# Shaping a minibinder against an archaeal diphosphomevalonate decarboxylase

The target was an archaeal diphosphomevalonate decarboxylase, an enzyme of the mevalonate pathway to isoprenoids. The site was a mostly helical surface, with exposed aromatic and aliphatic side chains bordered by charged ones.

Target sequence: MEMTKSEIAKLSRLGREMHSKLGRKGMFEEVKKHEKSLEEGRITNGVGYPIIGIEKFLGYYDSSMNIAYNPSISLTTDFSRAEAFCQYLRNGKDEVVLDGASSDKYMKRMEKALDFFKRENRISGSFRFYITRKKRYKDAKGLGESASVASAASEALVKCVYGEEASKDRRLVSMYARLVSGSGTRSSSGGISMWLSYPGIKSGQCYAEQLNEKQNDINLFAIPEKSKIETIGAHDAAKRSDFYKPWVFGKLSRFLDEIEFAGIDQLLQAAENDTFRLDAVLMSGGMFVHNDRSLQRIKKFMDFKETDDRVFMSADTGPSLVFLSRNAKSLNSLKKFLGDEALEGAVPKASTSSEKLKMPKEAESFFK

Starting minibinder, 77 residues: MNKEQRKLYREFEREVERIVKKYNDDGKGDAGREELIRKLFNAFIDFMKELAKIPDGDDEEFRDIIEMAYYKVFRSF

Folding the sequences together gives this model.
């Protein structure tokens, strides 16, 4: 199902109205220009963390630039971590190694992003990436790993091209993470962050910013869940769903009014509510995200919440569930009630400086 | 909800109750739970498809109705 010209114009108008209101608070200004500081052979690094959706993202208006139809909000988590190394060379071709192996699929995604990046910055040469994912679980879907990779790659790239100080500009890192994956914007910003997007937004304003700096109050755990191979992906399910347009427009029409006054508990409740709305979009488009185990966990959660309403849940496009609360006792009681093996999590500390990563021995030959 | 949405939602509720009553009457217990859950979610999907055809619905009310229907399903098994 495609948006009409009239629908696109409405999304653009509502997006610009929201942008104007946020702009009065100094948010979503065009990213500052940074001077290039390229040095052949220099190896830089970046770190990225996964996210869980609050006001969830699905579907691009412009898939070449990764422009979404409407804004999204997420919470950054530490269930996994991506670590990227990036090297600039004056000759050769771009290369990406992910978890010790070349990935044609991920290379194609990165290649598009790098081609645009080089054109906009008038850079010749190549960038080589060595990226590893450090998961605190074996197999799971729905824990936001693609966002972490995009964020890590962007941070390493920004350091490689503009230097360490420029990477402290999280708007810049977030903007370039978008080119790899739209969800990477929120990972790059950290905490509870909003990715502003709408048809007609300037690329230099299309990034994520934090909404609330006191996210350290949020306790969370995940129950990781392995998914079966799906017959269709989430973006294809959205195209087939009769609920996609109501979900996009309904979110946008409430989003502006509610975000200005939302506290953390309201945002956590929004994450839970949008889990059910996204499920409806996906299921009606032919993608059934949950299995019997995740459905039973959701039911138990709802039963528990009838007696203690200080707990919340979120799930994105996979059967893994994340449970959240500002009240540690309530969350621990829920964990005991569910009885599943839980993976403890936290909101990673937002940092304006990067930790020096130790390069794996295998990566030394890649960069030689 | 507008009148068409309320009528559709009541029809959905009756269908959910019919499915649960049949499950209980069949007396299959745990052996029938998987079928019960599938039938409940099929009813939910059918409701959502019919709800989407109502042209006068407010987008925010539409979202609220989805949440109500989702909770109804989860409380039925």
């Amino acid at each position: 199902m495609e948006m009409t010209k009239s629908e696109i114009a409405k999304l653009s108008r509502l997006g610009r109205e929201m942008h104007s209101k946020l702009g009065r608070k100094g948010m979503f200004e065009e990213v500052k220009k940074h001077e290039k500081s390229l040095e052949e052979g220099r190896i830089t690094n970046g770190v990225g963390y996964p996210i869980i959706g609050i006001e969830k993202f699905l579907g691009y208006y412009d898939s070449s630039m990764n422009i979404a139809y409407n804004p999204s909000i997420s919470l950054t988590t530490d269930f996994s971590r991506a670590e990227a190394f990036c090297q600039y060379l004056r000759n050769g071709k771009d290369e990406v190694v992910l978890d010790g192996a070349s990935s044609d699929k991920y290379m194609k995604r990165m290649e598009k992003a790098l081609d645009f990046f080089k054109r906009e910055n008038r850079i010749s040469g190549s960038f080589r990436f060595y990226i590893t994912r450090k998961k605190r679980y074996k197999d799971a879907k729905g824990l936001g790993e693609s966002a972490s990779v995009a964020s890590a790659a962007s941070e390493a790239l920004v350091k490689c091209v503009y230097g360490e100080e420029a990477s402290k500009d999280r708007r810049l890192v977030s903007m370039y993470a978008r080119l790899v994956s739209g969800s990477g914007t929120r990972s790059s910003s950290g905490g509870i962050s909003m990715w502003l997007s709408y048809p007609g937004i300037k690329s230099g304003q299309c990034y994520a910013e934090q909404l609330n700096e006191k996210q350290n109050d949020i306790n969370l755990f995940a129950i990781p869940e392995k998914s079966k191979i799906e017959t269709i992906g989430a973006h294809d399910a959205a195209k087939r769903s009769d609920f996609y347009k109501p979900w996009v427009f309904g979110k946008l029409s409430r989003f502006l009014d509610e975000i200005e006054f939302a506290g953390i508990d309201q945002l956590l409740q929004a994450a839970e509510n949008d889990t059910f709305r996204l499920d409806a979009v996906l299921m009606s488009g032919g993608m059934f995200v949950h299995n019997d185990r995740s459905l039973q966990r959701i039911k138990k959660f709802m039963d528990f919440k009838e007696t203690d309403d200080r707990v919340f849940m979120s799930a994105d496009t996979g059967p893994s569930l994340v449970f959240l609360s500002r009240n540690a006792k309530s969350l621990n009681s829920l964990k005991k009630f569910l009885g599943d093996e839980a993976l403890e999590g936290a909101v990673p500390k937002a940092s304006t400086s990067s930790e020096k990563l130790k390069m794996p021995k295998e990566a030394e030959s890649f960069f030689k | 909800m507008n009148k068409e949405q309320r009528k559709l939602y009541r029809e959905f509720e009756r269908e959910v109750e019919r499915i649960v009553k049949k499950y209980n009457d069949d007396g299959k217990g745990d052996a029938g739970r998987e079928e019960l859950i599938r039938k409940l979610f099929n009813a939910f999907i059918d409701f959502m498809k019919e709800l989407a055809k109502i042209p006068d619905g407010d987008d925010e009310e539409f979202r609220d109705i989805i949440e109500m229907a989702y909770y109804k399903v989860f409380r039925s098994f």

The binder faced the site with its second and third helices. On the target, Phe243 and Pro246 lay toward one end, near Arg254 and Arg277. Phe276, Asp279 and Met283 formed the middle, and Leu295, Ile298, Lys299 and Met302 the other end.

All structures and effects on binding were computed rather than measured, reflecting how a structure prediction model judged the interface. Each round made replacements in the incumbent, the best design so far, and was compared with it.

## The binder's C-terminal end

Round 1 changed phenylalanine 74 to valine in the third helix, where the ring had rested against the target's Leu295, Ile298, Lys299 and Met302. The variant ranked about level, and the incumbent stayed. Valine lost Leu295 but kept the others, while the binder's Phe77 reached Leu295 instead. A large ring was apparently unnecessary here.

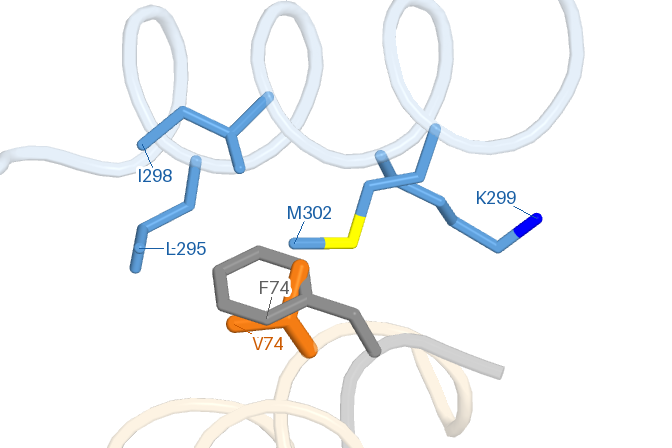
Phenylalanine 74 (gray) to valine (orange), with the target's Leu295, Ile298, Lys299 and Met302 in blue. Throughout, dashed lines are the polar contacts of just the one model drawn; only those that persist from model to model count as bonds in the text.

Round 2 changed phenylalanine 74 to aspartate, against the same patch. This was a predicted loss, and the binder could not be placed with confidence. Since the similarly small valine had been tolerated, the likely problem was the cost of stripping water from a carboxylate among mostly nonpolar neighbours.

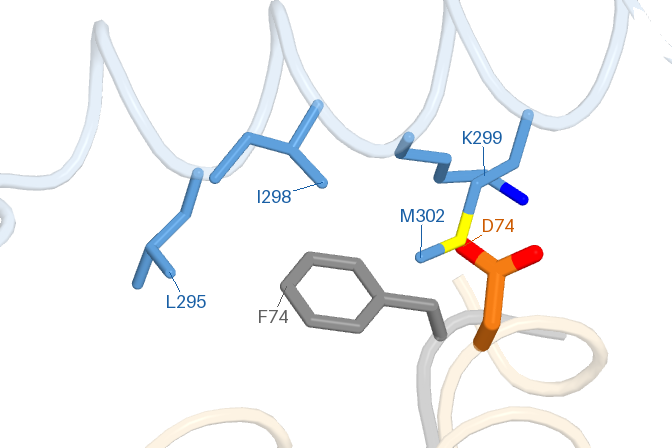
Phenylalanine 74 to aspartate, overlaid on the earlier design's pose, with the target's Leu295, Ile298, Lys299 and Met302.

Round 3 changed phenylalanine 77 to tryptophan at the binder's tail, which had leaned on the target's Lys299. The ranking hardly moved, and phenylalanine was retained. Tryptophan added contact with Leu295 and a backbone hydrogen bond to Lys299, showing that extra contacts need not bring a predicted gain.

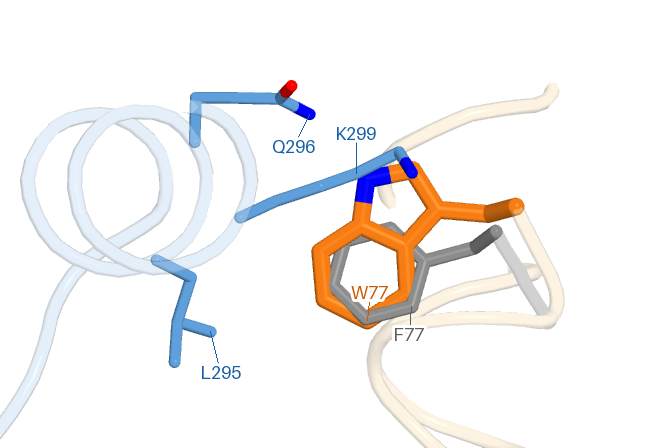
Phenylalanine 77 to tryptophan, beside the target's Leu295, Gln296 and Lys299.

Round 4 combined aspartate 59 to asparagine with phenylalanine 77 to methionine. The old residues had touched the target's Phe249 and Lys299, respectively. The pair roughly tied with the incumbent and was set aside. Asn59 only grazed Pro246, Phe249 and Gly250, while Met77 lay against Leu295 and Lys299. Both positions seemed tolerant of these replacements, although opposing effects could have cancelled.

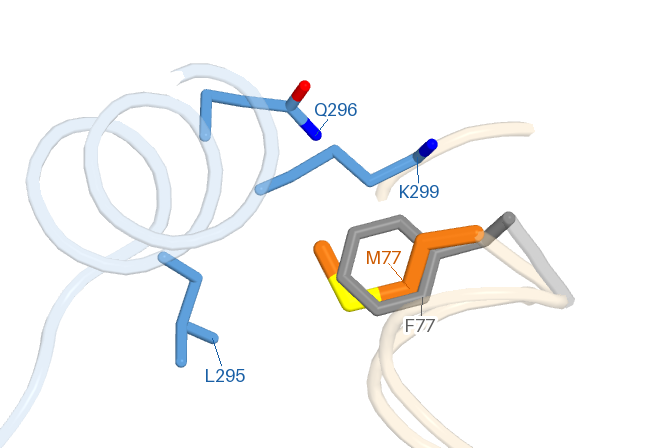
Phenylalanine 77 to methionine, beside the target's Leu295, Gln296 and Lys299.

## Along the third helix

Round 5 paired phenylalanine 62 to glutamine with phenylalanine 74 to valine. Phe62 had sat against the target's Phe243 and Pro246, and Phe74 on the patch around Ile298. The result was a large predicted gain, and both replacements entered the incumbent.

Gln62 kept only Pro246, and Val74 sat as in round 1. Elsewhere, the binder's Arg63 reached Trp247, Asp64 formed a salt bridge with Arg277, and Ile66 met Ala280, while Phe77 left Lys299. Because valine alone had been neutral, the comparison pointed to position 62, at least in the presence of Val74. Removing its bulky ring may have let the helix settle more favorably.

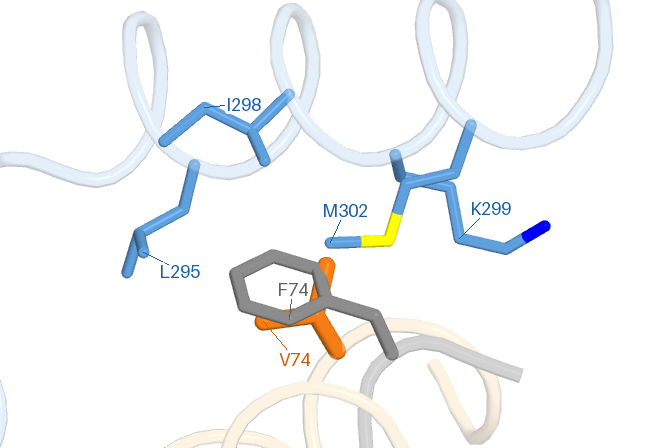
Phenylalanine 74 to valine, among the target's Leu295, Ile298, Lys299 and Met302.

Round 6 changed glutamate 60 to glutamine. In the incumbent, the glutamate hydrogen-bonded to the target's Ser253 and lay against Arg254. The variant ranked far worse and was dropped. Gln60 made only glancing contact with Gly250, Arg254 and Arg277. Glutamine has nearly the shape of glutamate but no charge, so attraction to these arginines was probably what mattered.

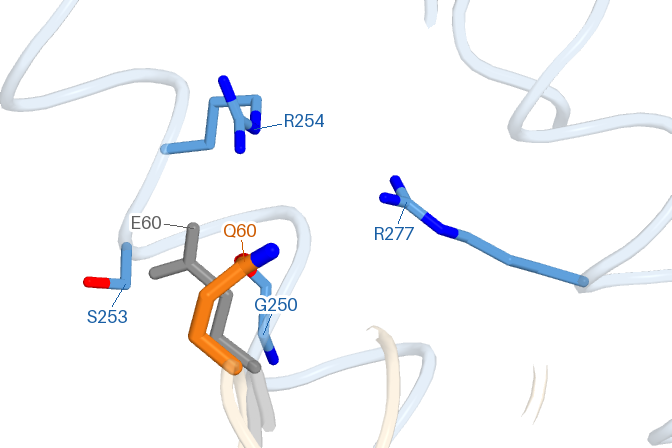
Glutamate 60 to glutamine, near the target's Gly250, Ser253, Arg254 and Arg277.

## Across both interface helices

Round 7 brought leucine 51 to glutamate and tyrosine 70 to leucine. Leu51 had touched the target's Phe243, while Tyr70 had nestled against Phe276, Asp279 and Met283, hydrogen-bonding to Asp279. A large predicted loss followed, with no reliable placement of the binder. A charge beside Phe243, removal of the tyrosine's ring and hydroxyl, or both could have been responsible.

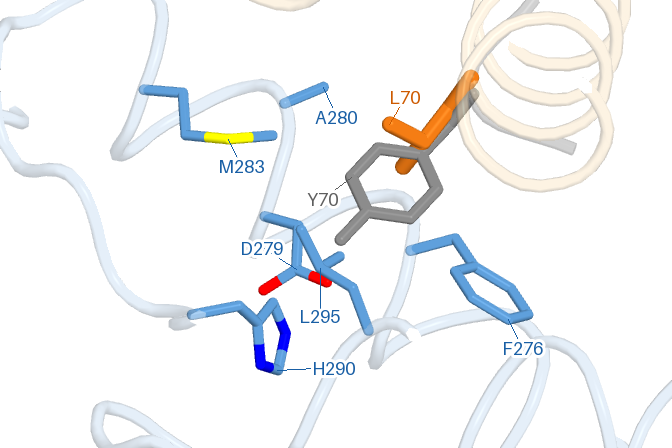
Tyrosine 70 to leucine, with the target's Phe276, Asp279, Ala280, Met283, His290 and Leu295.

Round 8 changed glutamate 34 to aspartate and aspartate 59 to leucine. Glu34 had been near the like-charged Asp292 of the target, and Asp59 against Pro246 and Phe249. This variant ranked far worse, and its binding geometry was uncertain, leaving no contacts to explain the result. Loss of charge at position 59 seemed an incomplete explanation, since asparagine had been tolerated in round 4.

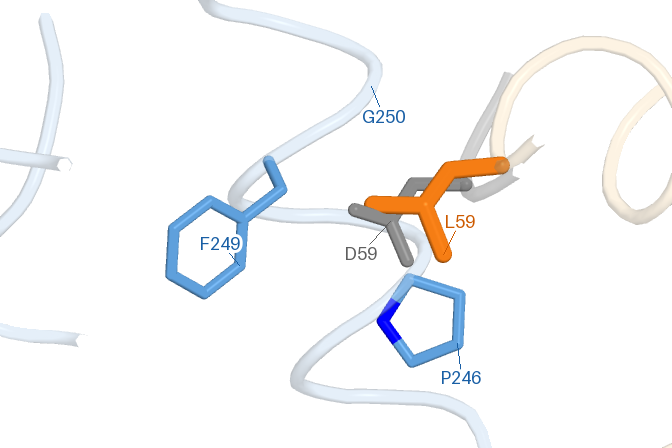
Aspartate 59 to leucine, near the target's Pro246, Phe249 and Gly250.

Round 9 changed phenylalanine 41 to methionine and isoleucine 66 to methionine. Phe41 had contacted the target's Met283, Phe288 and Leu295, and Ile66 its Phe243 and Ala280. The predicted loss was large, so the incumbent from round 5 still stood. No dependable pose emerged. Methionine is nonpolar but flexible, and may have failed to reproduce the shape of the ring, the branched side chain, or both.

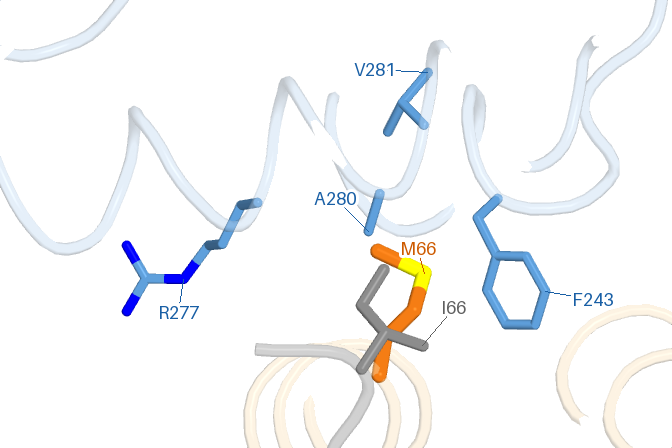
Isoleucine 66 to methionine, with the target's Phe243, Arg277, Ala280 and Val281.

## The two ends of the site

Round 10 changed phenylalanine 77 to leucine. By then, the ring lay against the target's Leu295 and Gln296. The variant ranked far better and became the incumbent.

Leu77 kept Leu295 and made a backbone hydrogen bond to Lys299. On the second helix, Arg33 gained a salt bridge with the target's Asp292, Ile37 also touched that aspartate, and Glu34 was no longer close to it. Leu51 and Ala52 lost Phe243 and Asp242, respectively. Tryptophan had made a similar hydrogen bond without benefit, so the gain more plausibly came from a compact side chain allowing the binder to shift.

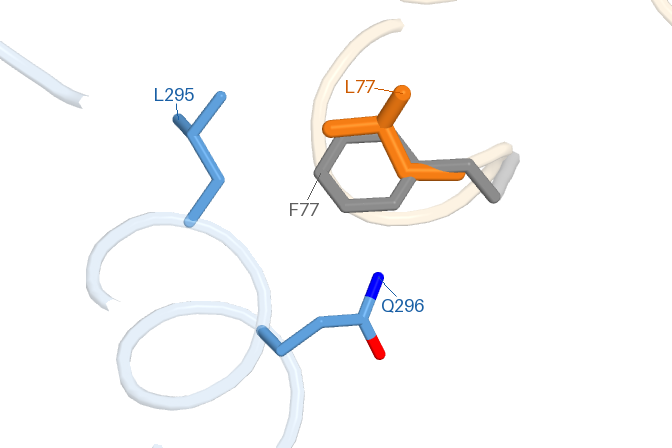
Phenylalanine 77 to leucine, beside the target's Leu295 and Gln296.

Round 11 changed arginine 63 to phenylalanine. The arginine had touched the target's Phe243, Gly250 and Arg277 and hydrogen-bonded to the Gly250 backbone, with its positive charge near Arg254 and Arg277. This gave a predicted gain and was carried forward.

Phe63 fitted among Phe243, Pro246, Trp247, Arg277 and Val281, and the binder's Glu60 gained a salt bridge with Arg277. The ring probably suited this largely nonpolar hollow while also relieving charge repulsion.

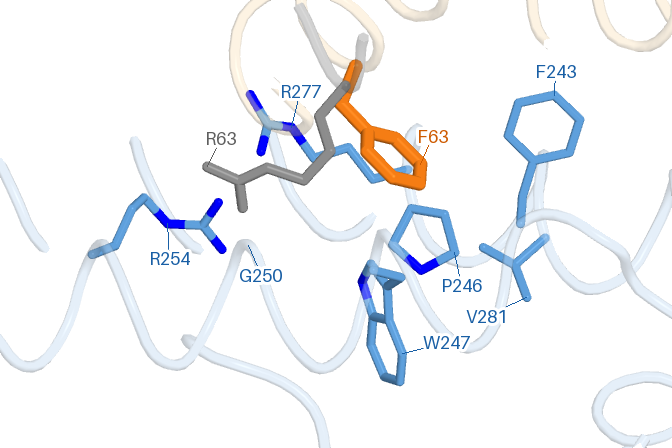
Arginine 63 to phenylalanine, among the target's Phe243, Pro246, Trp247, Gly250, Arg254, Arg277 and Val281.

Round 12 changed arginine 75 to valine, where the arginine had formed salt bridges with the target's Asp303 and Glu306. The ranking was essentially unchanged, and arginine stayed. Val75 touched Met302, and Leu77 recovered its backbone hydrogen bond to Lys299, which had lapsed in the incumbent. Either the salt bridges contributed little, as is common near solvent, or the new contacts compensated.

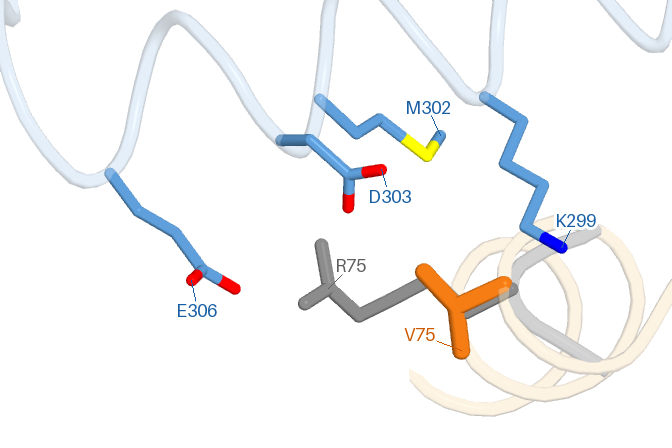
Arginine 75 to valine, near the target's Lys299, Met302, Asp303 and Glu306.

Round 13 combined glutamine 62 to leucine with aspartate 64 to arginine. Gln62 had by then been touching the target's Phe243, and Asp64 pairing with Arg277. There was no clear predicted gain or loss, and neither replacement was kept. Leu62 met Pro246, while Arg64 merely brushed Arg277. This suggested that the Asp64 salt bridge was dispensable, and that position 62 need not be polar.

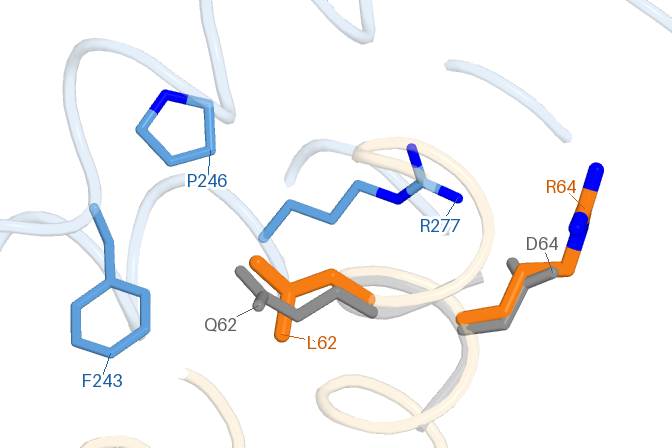
Glutamine 62 to leucine and aspartate 64 to arginine, with the target's Phe243, Pro246 and Arg277.

## The whole interface

The best design came from round 11 and differed from the start by Gln62, Phe63, Val74 and Leu77. It ranked far better than the start and had a confidently predicted interface.

Final sequence: MNKEQRKLYREFEREVERIVKKYNDDGKGDAGREELIRKLFNAFIDFMKELAKIPDGDDEEQFDIIEMAYYKVVRSL

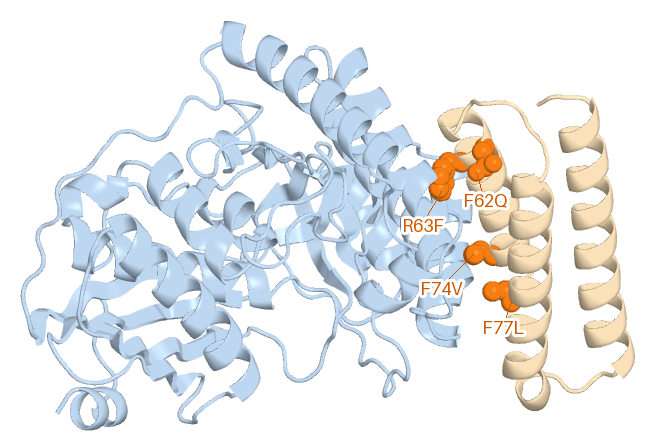
The final complex, with the target in pale blue, the binder in pale orange and side chains differing from the start as orange spheres.

The predictions favored a well-fitted nonpolar face. On the binder, that meant phenylalanine at 63 beside the target's Trp247, a nonpolar residue at 74, where valine sufficed, and leucine at 77 against the target's Leu295. Position 62 did best with something smaller than phenylalanine. Phe41, Leu51, Ile66 and Tyr70 looked worth preserving, although they were replaced only in pairs, while Phe44, Ile45 and Met48 supplied untested packing.

Among the binder's charges, the predictions most clearly favored glutamate at 60, facing the target's Arg254 and Arg277, whereas the salt bridges from 64 and 75 appeared negotiable. They argued against neutralizing position 60, keeping a positive charge at 63, placing a carboxylate at 74, or assuming that any nonpolar side chain could stand in for another.